User: The target is a bacterial glutaredoxin family protein.

Target sequence: MRIRLPRRKPPRPEADPAAGPALTLYRRNGCSLCDQAELVIAPLAARLGFRIERIDIESDDGLLKRYMFEIPVVAYAGRDLLAWPFSEARLEDALHSAIASG

Starting minibinder: SEEEEIEELIEEIYAELEELYRERRDDPDVRDLKQEFVSGVIEFRKGKRSPKDIRNELLSIREKVERLKAQ

Modelled complex:
Amino acid sequence: MRIRLPRRKPPRPEADPAAGPALTLYRRNGCSLCDQAELVIAPLAARLGFRIERIDIESDDGLLKRYMFEIPVVAYAGRDLLAWPFSEARLEDALHSAIASG
Amino acid sequence: SEEEEIEELIEEIYAELEELYRERRDDPDVRDLKQEFVSGVIEFRKGKRSPKDIRNELLSIREKVERLKAQ
């Protein structure tokens, strides 16, 4: 006889339409370049009303393979935009282009 | 500890290989070594390899980094 789990679905990431759009930052703990990138990304995200979703690449083998030598990397809507270094102006331009293309 | 020593070696190699990769991104030998290193790090953190075996592999990778940097 199998043990029955509650019928409640596993949690999914909840969409929060009031939260606004998100920038993804691929990073790891102990990455000083990632810390530097945050200083550029944070004011832009705040000004444009974006959340920053930080993803620890060490949490997944595929992320580690893809990003270990690329972090910090900023992405939007599942697509990489820029790898550090970048200015706020360059990131803003890349983001506007990605939004226009989407 | 032995695990701490391996982590230190990983960070040492990562710093040197990151420099090399930044300068020679299109070099297939550098790309292959990067992939070898990443695979080794993943296997170590999964606990799939003995510390002795992973140390020997990392020392081999470090030697290859030095050889490529001398080119």

All structures and effects here are computed predictions, with no experiment to confirm them.

What does the binder mutation Tyr14Ile do?

Advisor: Tyr14Ile is expected to hurt badly. In the starting binder, Tyr14 on helix 1 rests against the target's Met68 and Phe69 and hydrogen-bonds to the Met68 backbone. With isoleucine there, the binder has no reliable placement on the target. Isoleucine is hydrophobic too, but it is shorter and has no hydroxyl, which suggests that the ring, the hydrogen bond or both matter. The starting design remains the parent sequence, on which new variants are built.

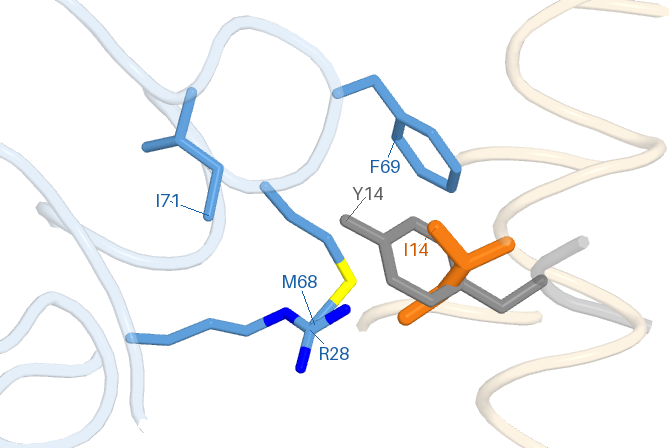
Tyr14Ile, with the old side chain in gray, the new one in orange, and target residues Arg28, Met68, Phe69 and Ile71 in blue. Only one of the repeated predictions is pictured each time, with dashes for its possible hydrogen bonds; a bond that most other predictions lack is treated as absent in the text.

User: How does Leu17Ile/Arg25Tyr/Arg45His fare?

Advisor: This variant is expected to hurt severely. In the parent sequence, Leu17 on helix 1 touches the target's Phe69, while Arg25 in the following loop and Arg45 on helix 2 form salt bridges with the target's Glu70 and Glu58, respectively. The new complex is too uncertain to describe. Removing two positive charges that face acidic residues is a plausible cause, though no single mutation can be blamed.

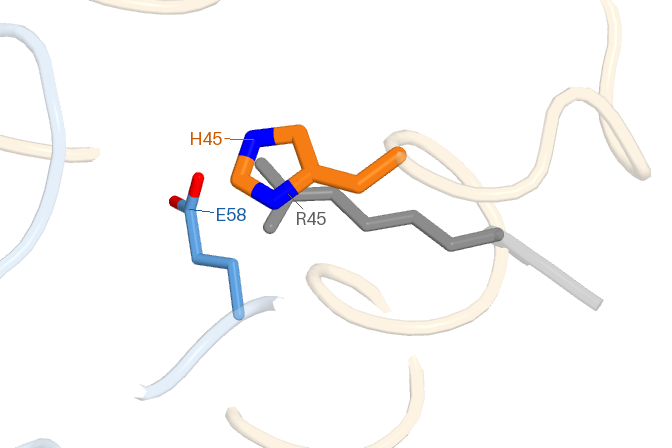
The Arg45His mutation beside the target's Glu58.

User: What about Ile42His?

Advisor: Ile42His is expected to hurt a great deal. The binder's Ile42, on helix 2, lies against Asp61, Leu64 and Lys65 on a target helix, and the variant settles into no dependable arrangement. A flat, polar imidazole probably fits poorly where a branched hydrocarbon meets leucine and the carbon portions of two charged side chains.

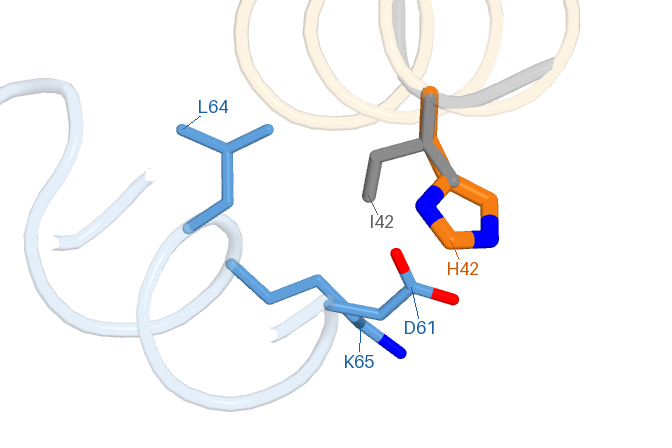
Ile42His overlaid on the parent's pose, with target residues Asp61, Leu64 and Lys65.

User: What happens with Glu23Ala/Arg45Leu/Lys69Ala?

Advisor: Together they are expected to hurt. Binder positions 23 and 69, on helices 1 and 3, make no lasting contact with the target before or after. At position 45, the salt bridge to the target's Glu58 gives way to a glancing touch on its Leu64. The lost charge pair may explain the result, but the alanines could also act indirectly.

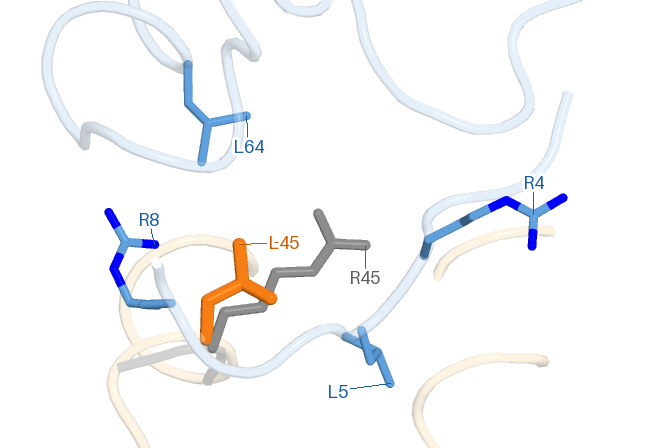
Arg45Leu, with the old binder overlaid on the new pose, and target residues Arg4, Leu5, Arg8 and Leu64.

User: And Arg25Leu on its own?

Advisor: It is expected to hurt. Arg25 reaches from the binder's loop to pair with the target's Glu70, whereas leucine, shorter and uncharged, finds no consistent partner. Since nothing else is mutated, this is reasonable evidence that the salt bridge contributes to the modelled interface.

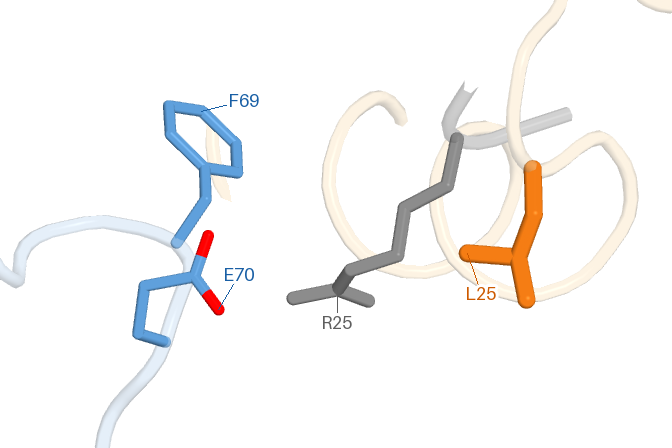
Arg25Leu near the target's Phe69 and Glu70.

User: What is the prediction for Tyr14Asp?

Advisor: Aspartate here is expected to hurt greatly. The binder gives up the ring that covers the target's Met68 and Phe69, along with the hydroxyl that bonds to the backbone, and no trustworthy complex emerges. A short, charged side chain is probably costly to bury against these nonpolar residues. Charge cannot be the whole story at this position, however, because isoleucine also fares very poorly.

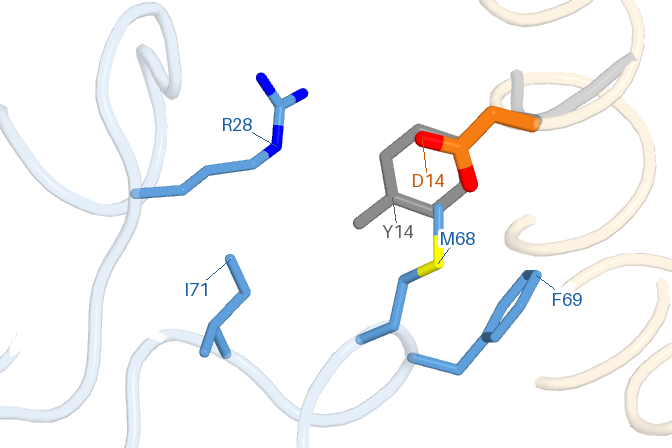
Tyr14Asp superimposed on the parent's pose, among target residues Arg28, Met68, Phe69 and Ile71.

User: How does Phe37Met compare with the parent sequence?

Advisor: Phe37Met is expected to hurt. Both side chains reach from helix 2 to the target's Met68 and Phe69, but in the variant the binder's Ile42 loses contact with the target's Lys65. The rigid aromatic ring may fill this space better than flexible methionine and help hold the helix in position.

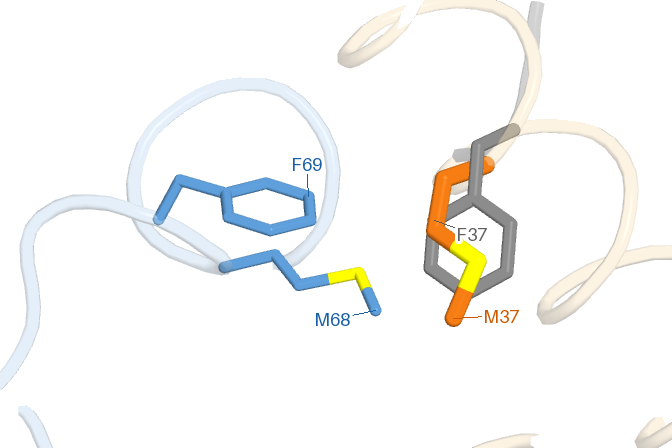
Phe37Met against the target's Met68 and Phe69.

User: What does Arg45Tyr do?

Advisor: This mutation is expected to hurt sharply. The binder's Arg45 pairs with the target's Glu58, and with tyrosine the prediction cannot place the binder with any certainty. The variant containing Leu45 also lacks that salt bridge yet suffers less, so the bulky ring may add a problem beyond the missing charge.

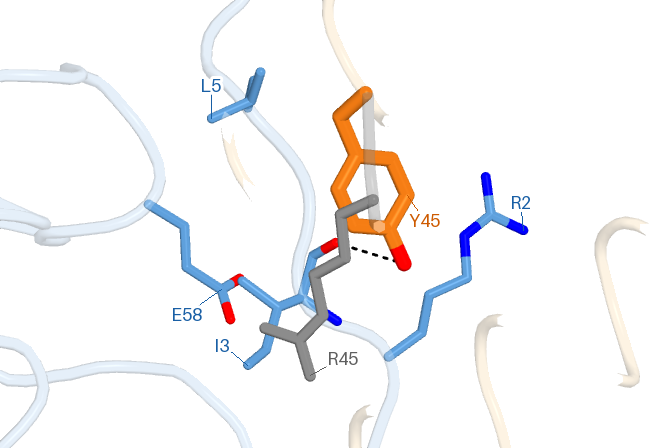
Arg45Tyr with target residues Arg2, Ile3, Leu5 and Glu58.

User: What about Glu18Leu?

Advisor: Glu18Leu is expected to help. Position 18, on helix 1, lies against the target's Phe69 with either side chain. Leucine offers that ring a nonpolar surface and probably avoids the cost of partly burying a carboxylate. The gain comes even though the binder's Val41 loses its contact with the target's Met68. This variant becomes the parent sequence.

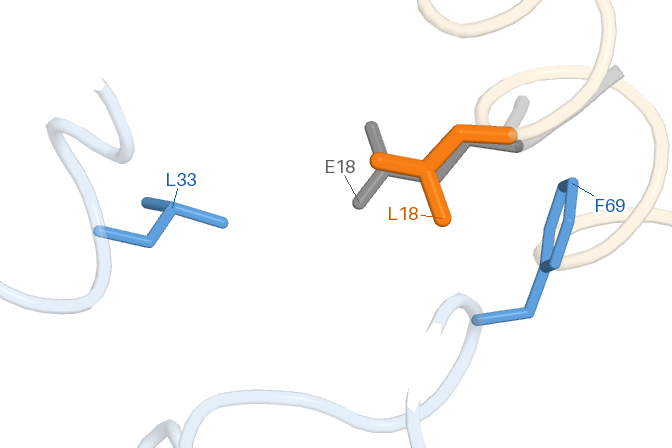
Glu18Leu alongside the target's Leu33 and Phe69.

User: On that background, how does Glu11Ile/Tyr21Phe/Arg45His do?

Advisor: The combination is expected to hurt badly. On helix 1, Ile11 loses the salt bridge that glutamate makes with the target's Arg28. Phe21 still meets the target's Phe69 but lacks the hydroxyl that bonds to Glu70. His45 gives up the pairing with the target's Glu58 and only grazes Leu64, although it also removes a positive charge close to Arg28. The binder's Ile42 slips off the target's Leu64 and Lys65 as well. The lost polar links probably matter, but their shares cannot be separated.

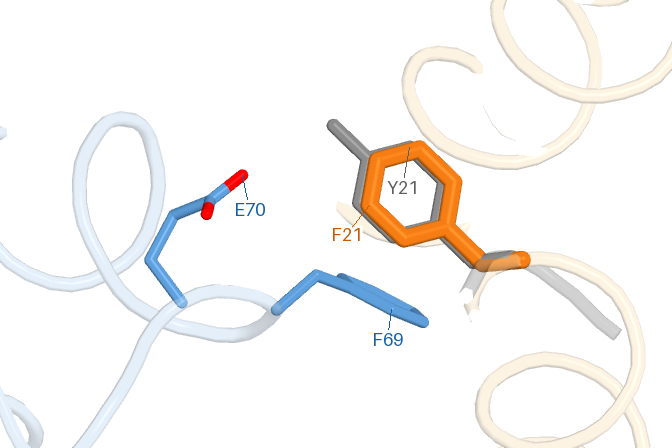
The Tyr21Phe mutation next to the target's Phe69 and Glu70.

User: What comes of Gln35Asp/Val38Ile/Ser39Asp?

Advisor: These helix 2 mutations are expected to help as a group. Ile38 keeps valine's contacts with the target's Lys65 and Phe69 and, being one carbon larger, also reaches Met68. Asp39 lightly brushes the target's Lys65, where serine has no stable contact, and position 35 stays unengaged. The binder's Ile42 loses the target's Leu64. Fuller packing and a negative charge near lysine are both plausible benefits, but neither is tested alone. All three mutations join Leu18 in the parent sequence.

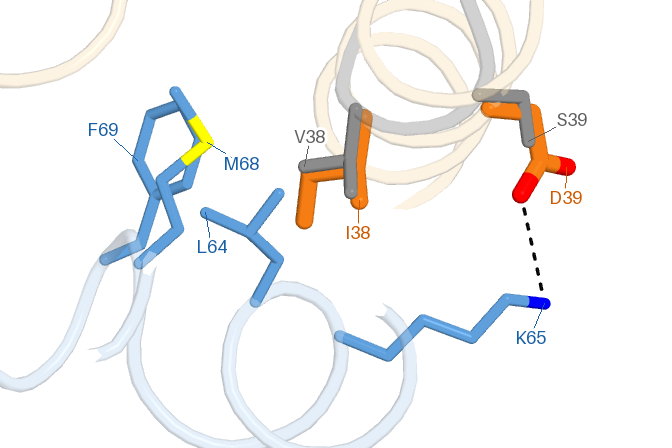
Val38Ile and Ser39Asp with target residues Leu64, Lys65, Met68 and Phe69.

User: And Arg31Asn?

Advisor: Little change is expected. Neither side chain at this helix 2 position engages the target consistently. The binder's Val41 regains contact with the target's Met68, but without a clear benefit, so the parent sequence keeps Arg31.

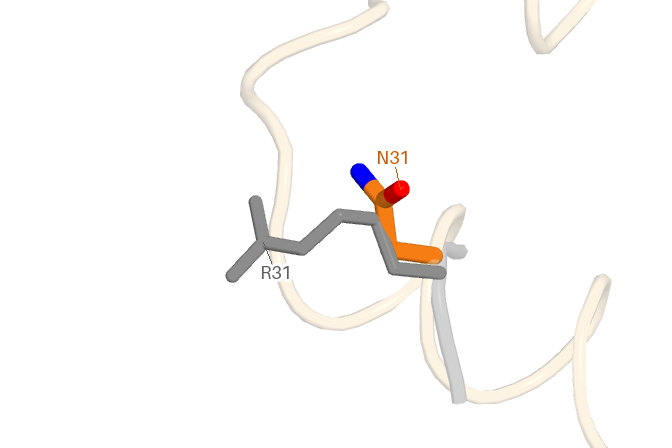
Arg31Asn, with no target residue near enough to draw.

User: What is the effect of Tyr21Leu/Asp39Trp/Ile42Tyr?

Advisor: It is expected to hurt heavily. Leu21 stays against the target's Phe69 but cannot hydrogen-bond to Glu70. Trp39 leans on the target's Asp61 in place of aspartate's light touch on Lys65, and Tyr42 keeps Asp61 while exchanging Lys65 for Leu64. The binder's Ile38, Val41 and Arg45 gain packing, and its Glu11 no longer sits near the target's like-charged Glu58, but its Lys46 loses the salt bridge to Asp61. The added contacts apparently fail to offset the lost polar bonds, or the two large rings may distort the fit.

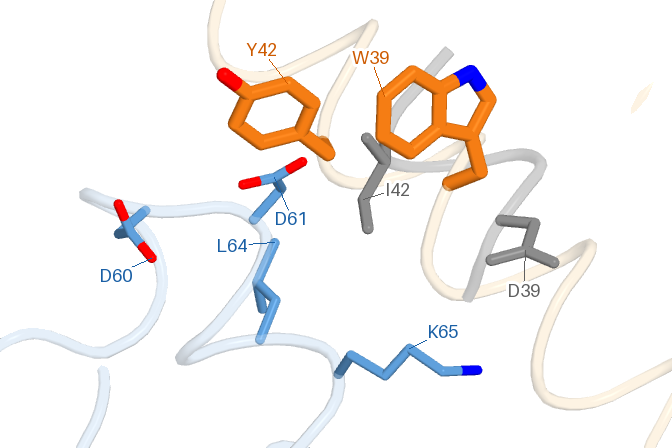
Ile42Tyr and Asp39Trp by the target's Asp60, Asp61, Leu64 and Lys65.

User: How about Glu3Arg?

Advisor: Glu3Arg is expected neither to help nor to hurt. This position near the start of helix 1 has no persistent target contact with either residue, which probably explains why reversing its charge matters so little. The mutation is not kept.

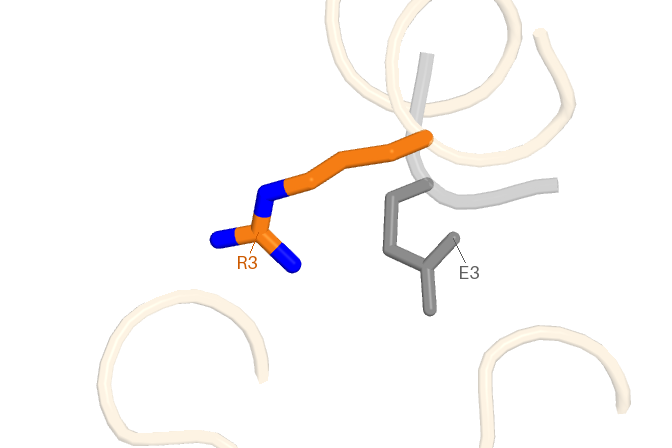
Glu3Arg, with no target residue within drawing range.

User: What does Glu7Ala/Glu19Ala/Arg45Leu do?

Advisor: The expected effect is about neutral. Binder positions 7 and 19 on helix 1 have no regular target partner before or after. Leu45 loses the salt bridge and only skims the target's Glu58 and Leu64, while the binder's Ile38 gains the target's Leu64 and its Val41 gains Met68. That packing may compensate. The earlier variant with Arg45Leu is expected to hurt, so the cost seems to depend on the surrounding sequence or the accompanying mutations. The parent sequence is unchanged.

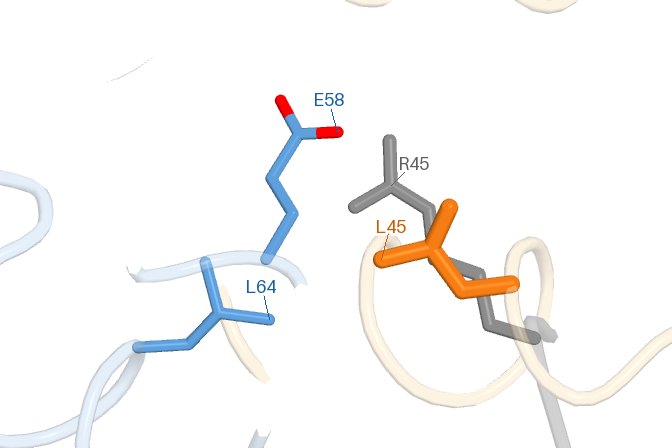
Arg45Leu with the target's Glu58 and Leu64.

User: And Glu19Ala alone?

Advisor: No real difference is expected, and it is not carried forward. Neither glutamate nor alanine here holds a contact with the target. This makes Glu19Ala an unlikely source of any compensation in the previous variant.

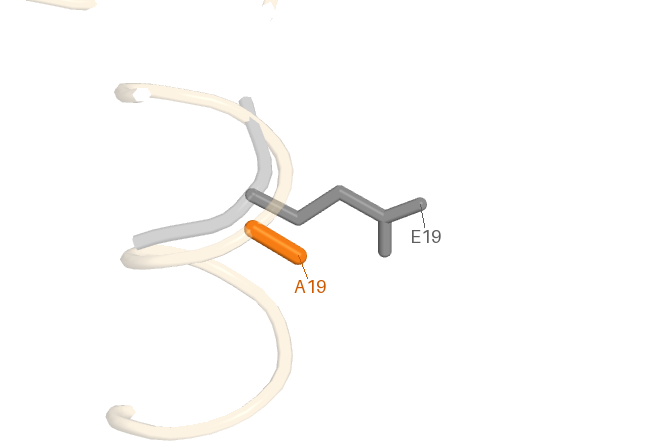
Glu19Ala, with no target residue close enough to appear.

User: How does Glu11Ala/Tyr14Lys/Ile42Lys fare?

Advisor: This set is expected to hurt severely. In the parent sequence, Glu11 pairs with the target's Arg28 while sitting near its Glu58. Tyr14 lies against the target's Arg28, Met68 and Phe69 and bonds to the Met68 backbone, and Ile42 meets the target's Asp61 and Lys65. The variant has no credible docked arrangement. Lysines would bring charge to two packing sites, each beside a positive target residue. That reading fits the earlier sensitivity of positions 14 and 42, though the individual effects are unresolved.

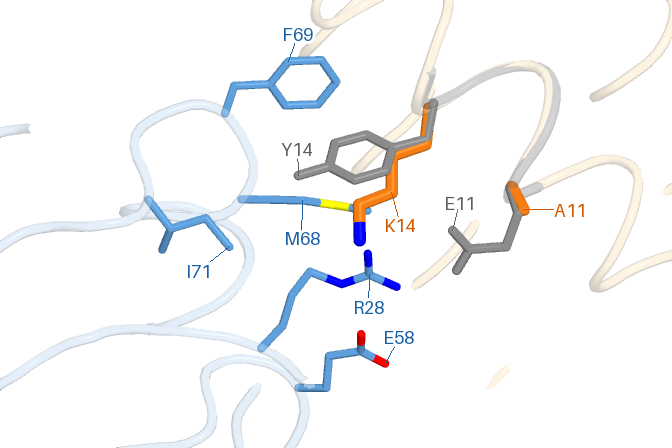
Tyr14Lys and Glu11Ala overlaid on the parent's pose, with target residues Arg28, Glu58, Met68, Phe69 and Ile71.

User: Which design is best overall, and what does this target want from a binder?

Advisor: The best carries Glu18Leu/Gln35Asp/Val38Ile/Ser39Asp. Together these mutations are expected to help greatly relative to the start, and the interface is predicted with confidence.

Final sequence: SEEEEIEELIEEIYAELLELYRERRDDPDVRDLKDEFIDGVIEFRKGKRSPKDIRNELLSIREKVERLKAQ

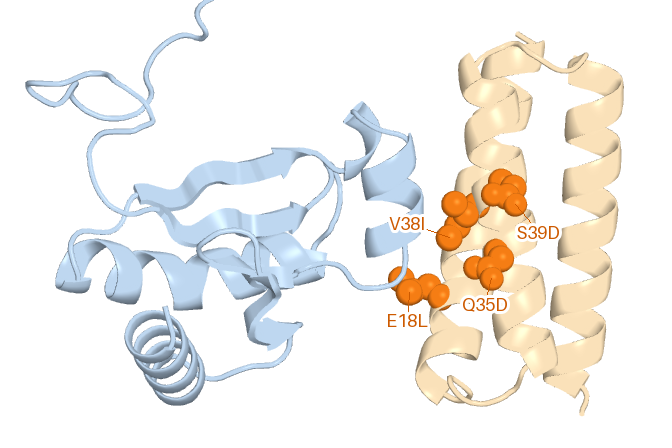
The whole final complex, with the target in pale blue, the binder in pale orange and the side chains that differ from the start as orange spheres.

The predictions favor a largely nonpolar cradle around the target's Phe69, formed by the binder's Tyr14, Leu17, Leu18, Tyr21, Lys34, Phe37 and Ile38, with Tyr14 and Ile38 also covering the target's Met68. In the binder, they prefer tyrosine at 14, which supplies both a ring and a backbone hydrogen bond, leucine over glutamate at 18, phenylalanine over methionine at 37, and isoleucine at 42. Ile38 is favored in company with Asp35 and Asp39.

Around this core they favor complementary polar partners: binder Glu11 for target Arg28, binder Tyr21 and Arg25 for target Glu70, binder Arg45 for target Glu58, and binder Lys46 for target Asp61. Of these, only Arg25 and Arg45 are probed singly, and leucine at 45 is tolerated in one combination.

The predictions argue against replacing the binder's Tyr14, putting polar or bulky residues at 42, placing rings at 45, or removing several polar links at once. The mutations tried at binder positions 3, 19 and 31, which lack stable target contacts, are expected to make little difference.